Minibinder variants against a Chloroflexota deazaflavin-dependent oxidoreductase

The target was a nitroreductase-family, deazaflavin-dependent oxidoreductase from Chloroflexota, possibly one domain of a larger protein.

Target sequence: MAKTYNSSFTFRLGLFITRTMLRVGMSMGGMTLLTVRGRKSGQLRTTPVTIVKQNGQRWITAPFGAVNWVRNLRAAGVATLRVGRHTETVSATELSTKEAALVLKEHLDSFPSFIRQYYNVTPASSLEEFEVEAPRHPVFLVKSLSEWQGAERNAPEGKALFS

Starting binder, 88 residues: SNGEDDARAAATLRDFLRLGRDAKEAFKRDPAEVPPLIEKFVKKHPEFETDLDRAYENMSPKERKEYKKTLALLSEILAALAAIAAPD

A model of the two together, with the target as the first chain:
Amino acid sequence: MAKTYNSSFTFRLGLFITRTMLRVGMSMGGMTLLTVRGRKSGQLRTTPVTIVKQNGQRWITAPFGAVNWVRNLRAAGVATLRVGRHTETVSATELSTKEAALVLKEHLDSFPSFIRQYYNVTPASSLEEFEVEAPRHPVFLVKSLSEWQGAERNAPEGKALFS
Amino acid sequence: SNGEDDARAAATLRDFLRLGRDAKEAFKRDPAEVPPLIEKFVKKHPEFETDLDRAYENMSPKERKEYKKTLALLSEILAALAAIAAPD
Repeated sequence: MAKTYNSSFTFRLGLFITRTMLRVGMSMGGMTLLTVRGRKSGQLRTTPVTIVKQNGQRWITAPFGAVNWVRNLRAAGVATLRVGRHTETVSATELSTKEAALVLKEHLDSFPSFIRQYYNVTPASSLEEFEVEAPRHPVFLVKSLSEWQGAERNAPEGKALFS
Repeated sequence: SNGEDDARAAATLRDFLRLGRDAKEAFKRDPAEVPPLIEKFVKKHPEFETDLDRAYENMSPKERKEYKKTLALLSEILAALAAIAAPD
């Protein structure tokens, strides 16, 4: 687990950046928030994640490997995704190495440069090379279970995730 | 005074742009190196929100473009830190 200097200073800067980007007309990029029950604590944990989409399918990628949100998602198999006011409950199924390699090869060039450095491949690398790299970067196929619009407090009650 | 406020705003802006570059490089080495950089910046510039808002009003279009790049970069870095640090 990576050390984090959890301080009010980081939170304060984050609030300023968010407010200022909105104020100056910048797009927030359609940030997706993943909410998953903590596997040890039982508490709901919300984390920003990257969703990639192709041919009506959607995946969550994990550039930094099996960090806590990944392990929580593996354990729960269900989660909530939120983009703006849209909220949905999804199932999440981890892809095999070969399946993940295909998704990663197709989408690597869309990742920010400081994120791409964590992948020991390039878009020009062979699929076989991606198969070697893929175990370090879990990929989950997500499928919708239920959807709604509005504030999260109006979310459908539900599965053990929310109990 | 306006001259002192302008000087403070300019210093804060310079250090904010540097923070973006330094945080990116720190993240590449070890994400845990980023929060101490943020703490140092905020402690040095305890009114940084006001300072940066003032600086923005005086920026040229070119300066605003660089400022927006730094905002976007730091936004992405903070999101990545949150994802790495999420509790179990």

The site on the target comprised a largely hydrophobic helix from Phe9 to Val24, an aromatic patch around Phe64, Phe114 and Tyr118, and a region near Thr47, Pro48 and Trp69. Every structure and binding outcome here was computed, not measured. Each variant was made from the incumbent, the best binder so far, and compared with it.

1. Pro35→Trp changed a helix 2 residue that lay against target Tyr5. Predicted binding was unchanged. The indole reached target Tyr5 and Thr10, but binder Ile38 lost Thr10, so one contact may simply have replaced another.

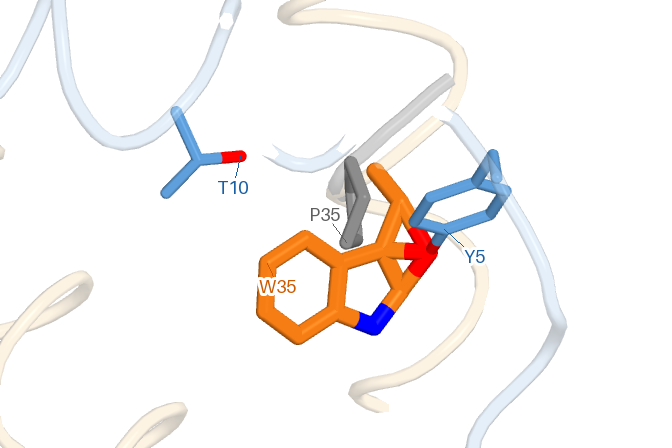
Pro35→Trp beside target Tyr5 and Thr10, with the old side chain gray, the new one orange and target residues blue. Only one of the repeated predictions is pictured each time, with dashes for its possible hydrogen bonds; some don't hold up in repeat predictions, and the text doesn't count them.

2. Lys68→Arg altered a helix 4 side chain resting on target Val24 and Met26. The edit made no appreciable difference to predicted binding. Arginine kept both contacts and hydrogen-bonded to the Val24 backbone, so either long, basic side chain seemed to serve.

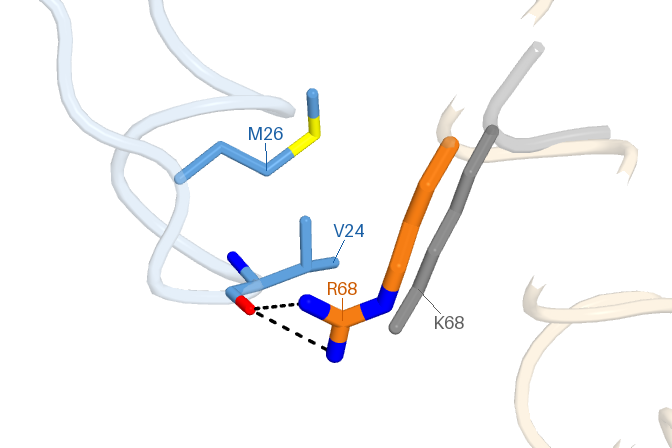
Lys68→Arg with target Val24 and Met26.

3. Pro36→Gly and Leu78→Pro came together. Pro36 had no consistent target contact, while Leu78 grazed target Thr10, Leu13, Gly14 and Ile17. The pair was expected to hurt. Pro78 brushed only Thr10 and Gly14, and binder Phe27 lost its backbone hydrogen bond to target Tyr118. Proline plausibly distorted helix 4, though the glycine could have contributed.

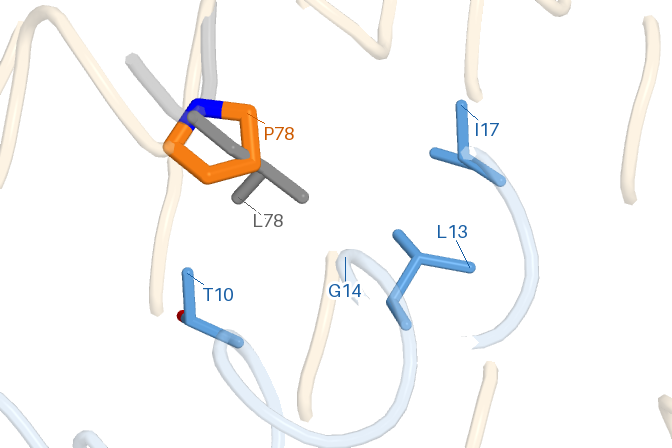
Leu78→Pro with target Thr10, Leu13, Gly14 and Ile17.

4. Tyr56→Arg and Ile77→Asp put charges where the binder had touched target Val24 and Phe114, respectively. Predicted binding fell. Arg56 only skimmed the target, Asp77 made no lasting contact, and binder Phe27 came away from target Phe64 and Phe114. Both charges were probably poor partners for these nonpolar surfaces.

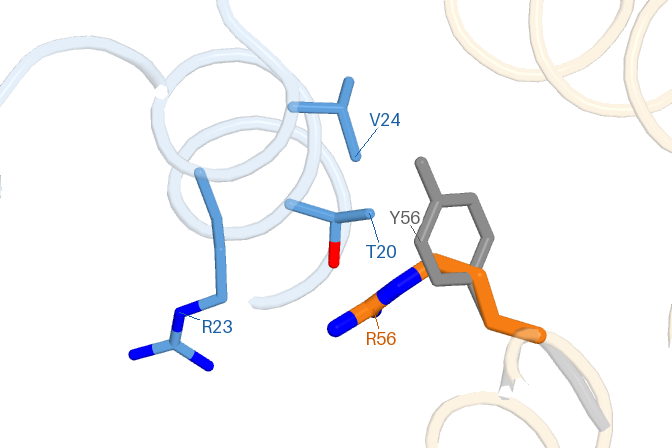
Tyr56→Arg with target Thr20, Arg23 and Val24, the old binder overlaid on the new pose.

5. Lys43→Tyr, at a contact with target Phe9, was combined with Ile77→Ser, at the contact with target Phe114. Predicted binding was reduced. Tyr43 still met Phe9, but Ser77 hardly reached Phe114. Loss of the hydrophobic isoleucine was the likelier cause, although it was not tested alone.

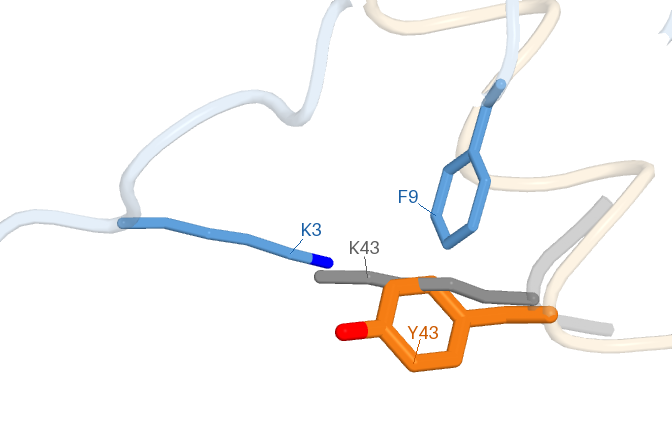
Lys43→Tyr with target Lys3 and Phe9.

6. Phe48→Tyr and Glu76→Gln were paired. Phe48 in helix 3 had contacted target Arg12, Leu13 and Phe16, and Glu76 had lain on target Pro112 and Phe114. Predicted binding improved, and this variant became the incumbent. Tyr48 retained Leu13 and Phe16, and Gln76 retained Phe114. Elsewhere, binder Asp30 formed a salt bridge with target Lys3, and binder Pro31 and Ala32 met target Tyr5. A neutral amide may have suited the Phe114 ring better than a carboxylate, but neither edit could be credited separately.

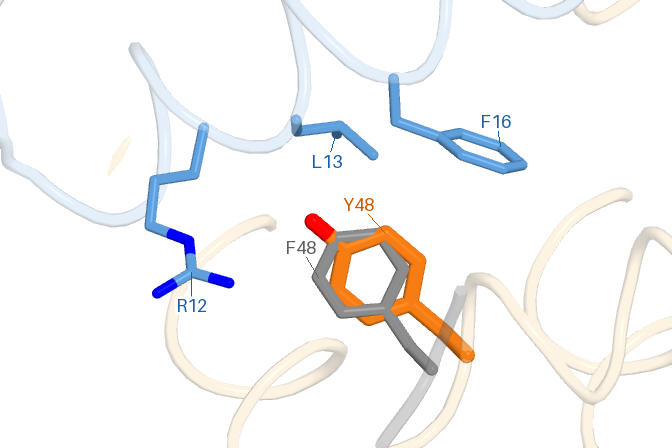
Phe48→Tyr with target Arg12, Leu13 and Phe16.

7. Pro35→Ala changed the contact with target Tyr5, and Ala86→Gln changed a tail residue whose backbone hydrogen-bonded to target Asn68. Predicted binding stayed level. Gln86 added packing on target Arg45 and hydrogen bonds to Thr47 and the Thr46 backbone. Ala35 made only glancing contacts, and binder Ala82 left target Pro48, so gains and losses may have cancelled.

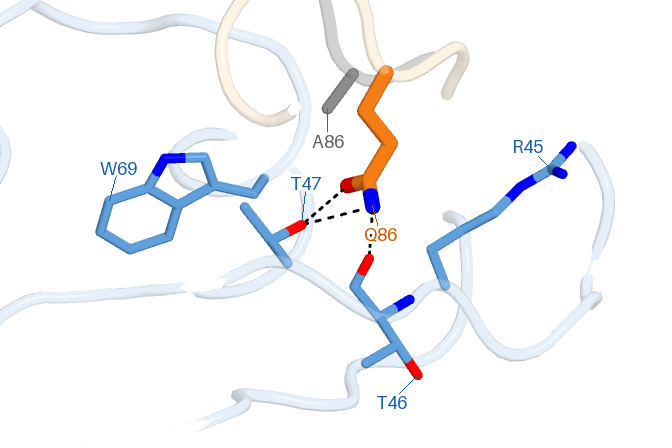
Ala86→Gln with target Arg45, Thr46, Thr47 and Trp69.

8. Pro35→Tyr, again beside target Tyr5, accompanied Ala83→Gln, where alanine had scarcely reached target Thr47, Pro48, Val67 and Trp69. The pair was expected to help, and both edits were carried forward. Tyr35 covered target Tyr5 and Thr10. Gln83 packed against target Thr47, Phe64 and Trp69 and hydrogen-bonded to Trp69 and the Pro48 backbone. It appeared to fill an underused space, though the tyrosine could have shared in the gain.

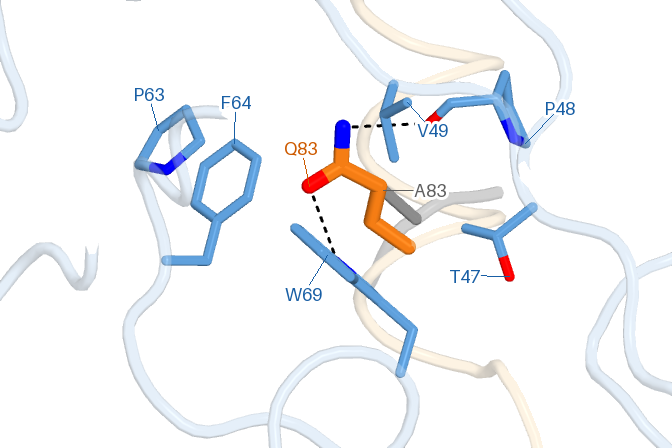
Ala83→Gln with target Thr47, Pro48, Phe64 and Trp69.

9. Lys24→Arg and Lys43→Gln replaced a lysine at the fringe of target Phe114 and Gln117 and another on target Phe9. Predicted binding held steady. Arg24 settled against Phe114 while Gln43 drew back from Phe9, suggesting minor or offsetting effects.

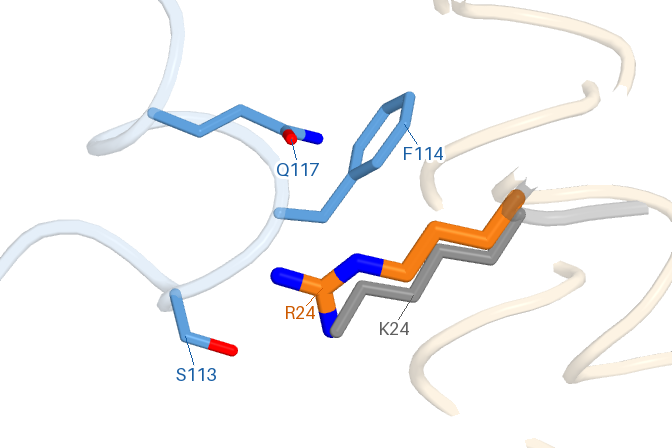
Lys24→Arg with target Ser113, Phe114 and Gln117.

10. Ile84→Ala shortened a helix 4 side chain that rested on target Phe64. Predicted binding was greatly reduced. Alanine still touched Phe64, but binder Gln76 lost target Pro112, Ala80 lost target Phe114, and Gln83 lost its hydrogen bond to target Trp69. Isoleucine's bulk probably both covered the ring and seated this end of the helix.

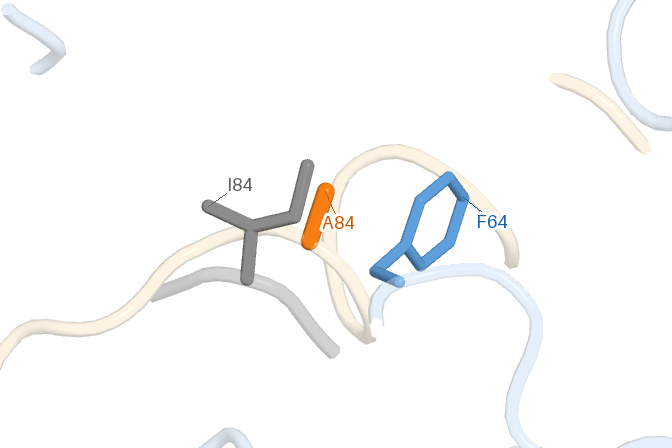
Ile84→Ala with target Phe64.

11. Leu74→Ala trimmed another helix 4 residue, this one against target Ile17. Predicted binding was essentially unchanged. Ala74 kept the contact, and although binder Leu71 lost Ile17, binder Phe16 gained it. Neighbors apparently compensated for the smaller side chain.

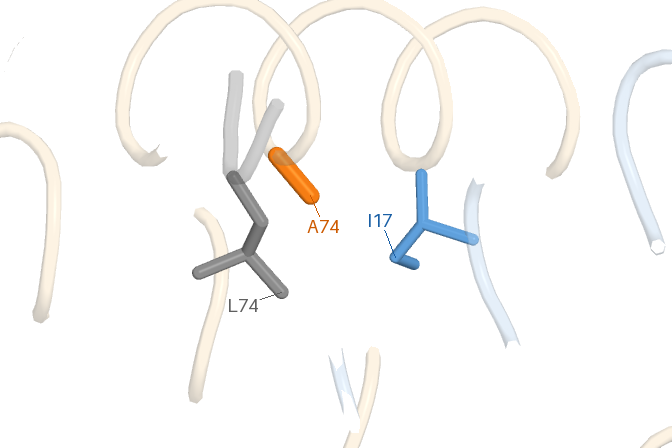
Leu74→Ala with target Ile17.

12. Glu49→Tyr and Tyr67→Glu replaced residues touching target Phe16 and Thr20, respectively. The variant was expected to hurt. The pose shifted: Tyr49 lay on target Arg19, Glu67 only brushed target Arg23, and binder Tyr35 and Ile38 lost contacts near the target's N-terminus. Removing the ring from Thr20 may have unsettled the fit, but either edit could have been responsible.

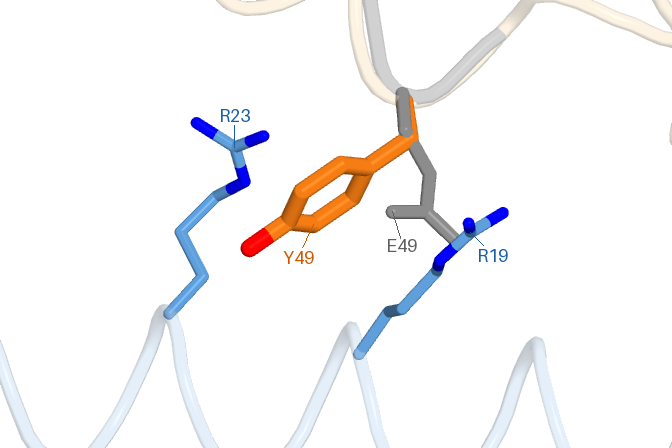
Glu49→Tyr with target Arg19 and Arg23, the old binder overlaid on the new pose.

13. Tyr48→Val removed the ring that met target Leu13 and Phe16. No real change in predicted binding followed. Valine kept only Phe16, while binder Phe16 also reached that target residue. An aromatic side chain seemed dispensable here, hinting that variant 6 owed more to Gln76.

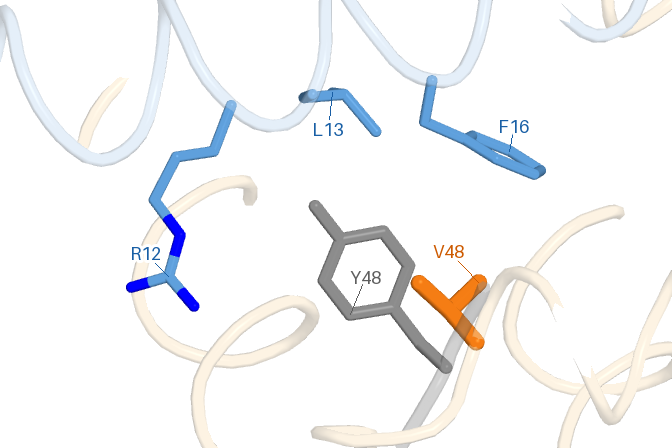
Tyr48→Val with target Arg12, Leu13 and Phe16.

14. Ala9→Gly, at a helix 1 position without regular target contact, came with Val42→His, beside target Phe9. Predicted binding remained about the same. Gly9 stayed out of the interface and His42 still lay on Phe9, which apparently accepted a more polar partner.

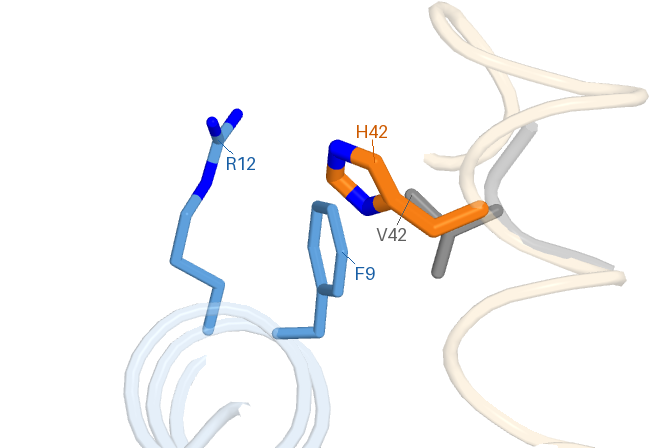
Val42→His with target Phe9 and Arg12.

15. Ile38→Thr and Ile77→Ala shrank two isoleucines, the first on target Phe9, Thr10 and Leu13, the second on target Phe114. Predicted binding declined. Thr38 hydrogen-bonded to Thr10 but lost Phe9. Ala77 still touched Phe114, yet binder Ala80 lost it and binder Phe27 left target Phe64. The new hydrogen bond probably could not repay the lost hydrophobic bulk at one or both positions.

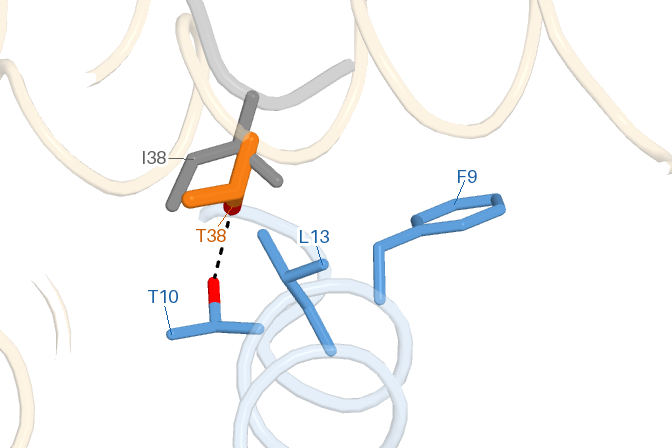
Ile38→Thr with target Phe9, Thr10 and Leu13.

16. Lys28→Glu reversed the charge of a helix 1 residue that only grazed target Gln117 and Tyr118. Predicted binding was improved, making this the new incumbent. Glu28 packed against target Phe114 and Gln117, and its backbone hydrogen-bonded to Gln117. Binder Ala86 also gained target Trp69, though Gln83 lost its hydrogen bond there. No new salt bridge appeared, so closer seating was a likelier explanation than charge pairing.

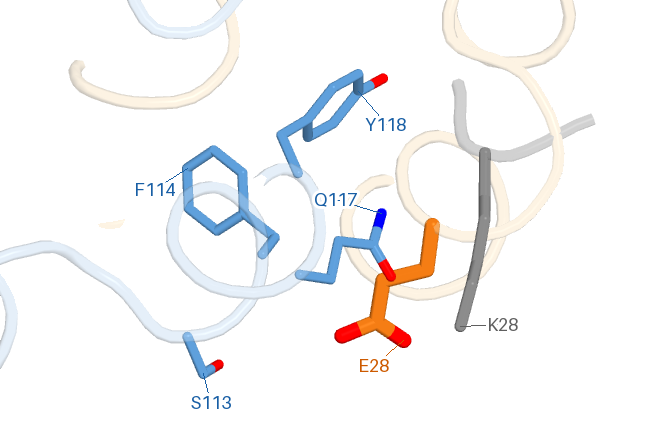
Lys28→Glu with target Ser113, Phe114, Gln117 and Tyr118.

17. Glu28→Lys and Gln83→Ala restored two starting residues. Glu28 had engaged target Phe114 and Gln117, and Gln83 had engaged target Thr47, Pro48, Phe64 and Trp69. Predicted binding dropped sharply. Lys28 kept only its packing on Gln117, Ala83 made slight contacts, and binder Ala86 lost Trp69. The drop exceeded the gain from Glu28 alone, suggesting that Gln83 mattered too.

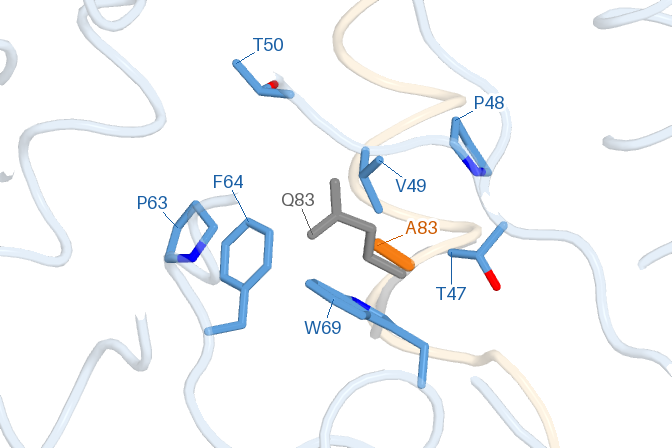
Gln83→Ala with target Thr47, Pro48, Phe64 and Trp69.

18. Lys43→Tyr, at target Phe9, was paired with Asp53→Ile, which replaced the salt-bridge partner of target Arg23. Predicted binding was unchanged. Tyr43 made no stable contact, and Ile53 merely brushed target Phe16 and Arg23. The salt bridge seemed to contribute little, and the tolerance of Tyr43 pointed further toward Ser77 as the liability in variant 5.

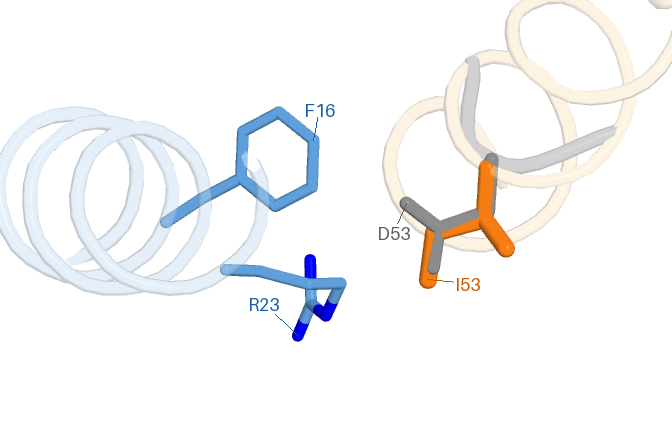
Asp53→Ile with target Phe16 and Arg23.

The best design was variant 16, carrying Lys28→Glu, Pro35→Tyr, Phe48→Tyr, Glu76→Gln and Ala83→Gln. Its predicted binding was far better than that of the starting binder, and its interface was modelled with confidence.

Final sequence: SNGEDDARAAATLRDFLRLGRDAKEAFERDPAEVYPLIEKFVKKHPEYETDLDRAYENMSPKERKEYKKTLALLSQILAALAQIAAPD

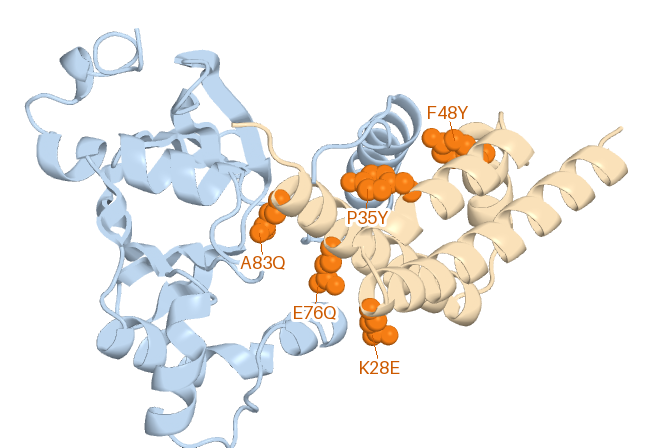
The final complex, with the target pale blue, the binder pale orange and side chains that differ from the start as orange spheres.

Overall, the predictions favored firm coverage of the target's aromatic patch. The clearest needs were a bulky hydrophobic residue at binder position 84, against target Phe64, and glutamate rather than lysine at 28, beside target Phe114 and Gln117. Paired edits also supported isoleucine at 77 and perhaps neutral glutamine at 76, both on target Phe114, and glutamine at 83, whose amide reached the target Pro48 backbone. Along the target's hydrophobic helix, the favored design kept binder Ile38, Tyr56 and Tyr67, though none was tested alone. Binder positions 35, 42, 43, 48, 53, 68 and 74 tolerated the substitutions seen in the unchanged variants, and extra hydrogen bonds did not reliably help. The predictions argued against shrinking Ile84 and, less directly, against small or charged residues at 77, charges at 56 or 67, and proline within helix 4.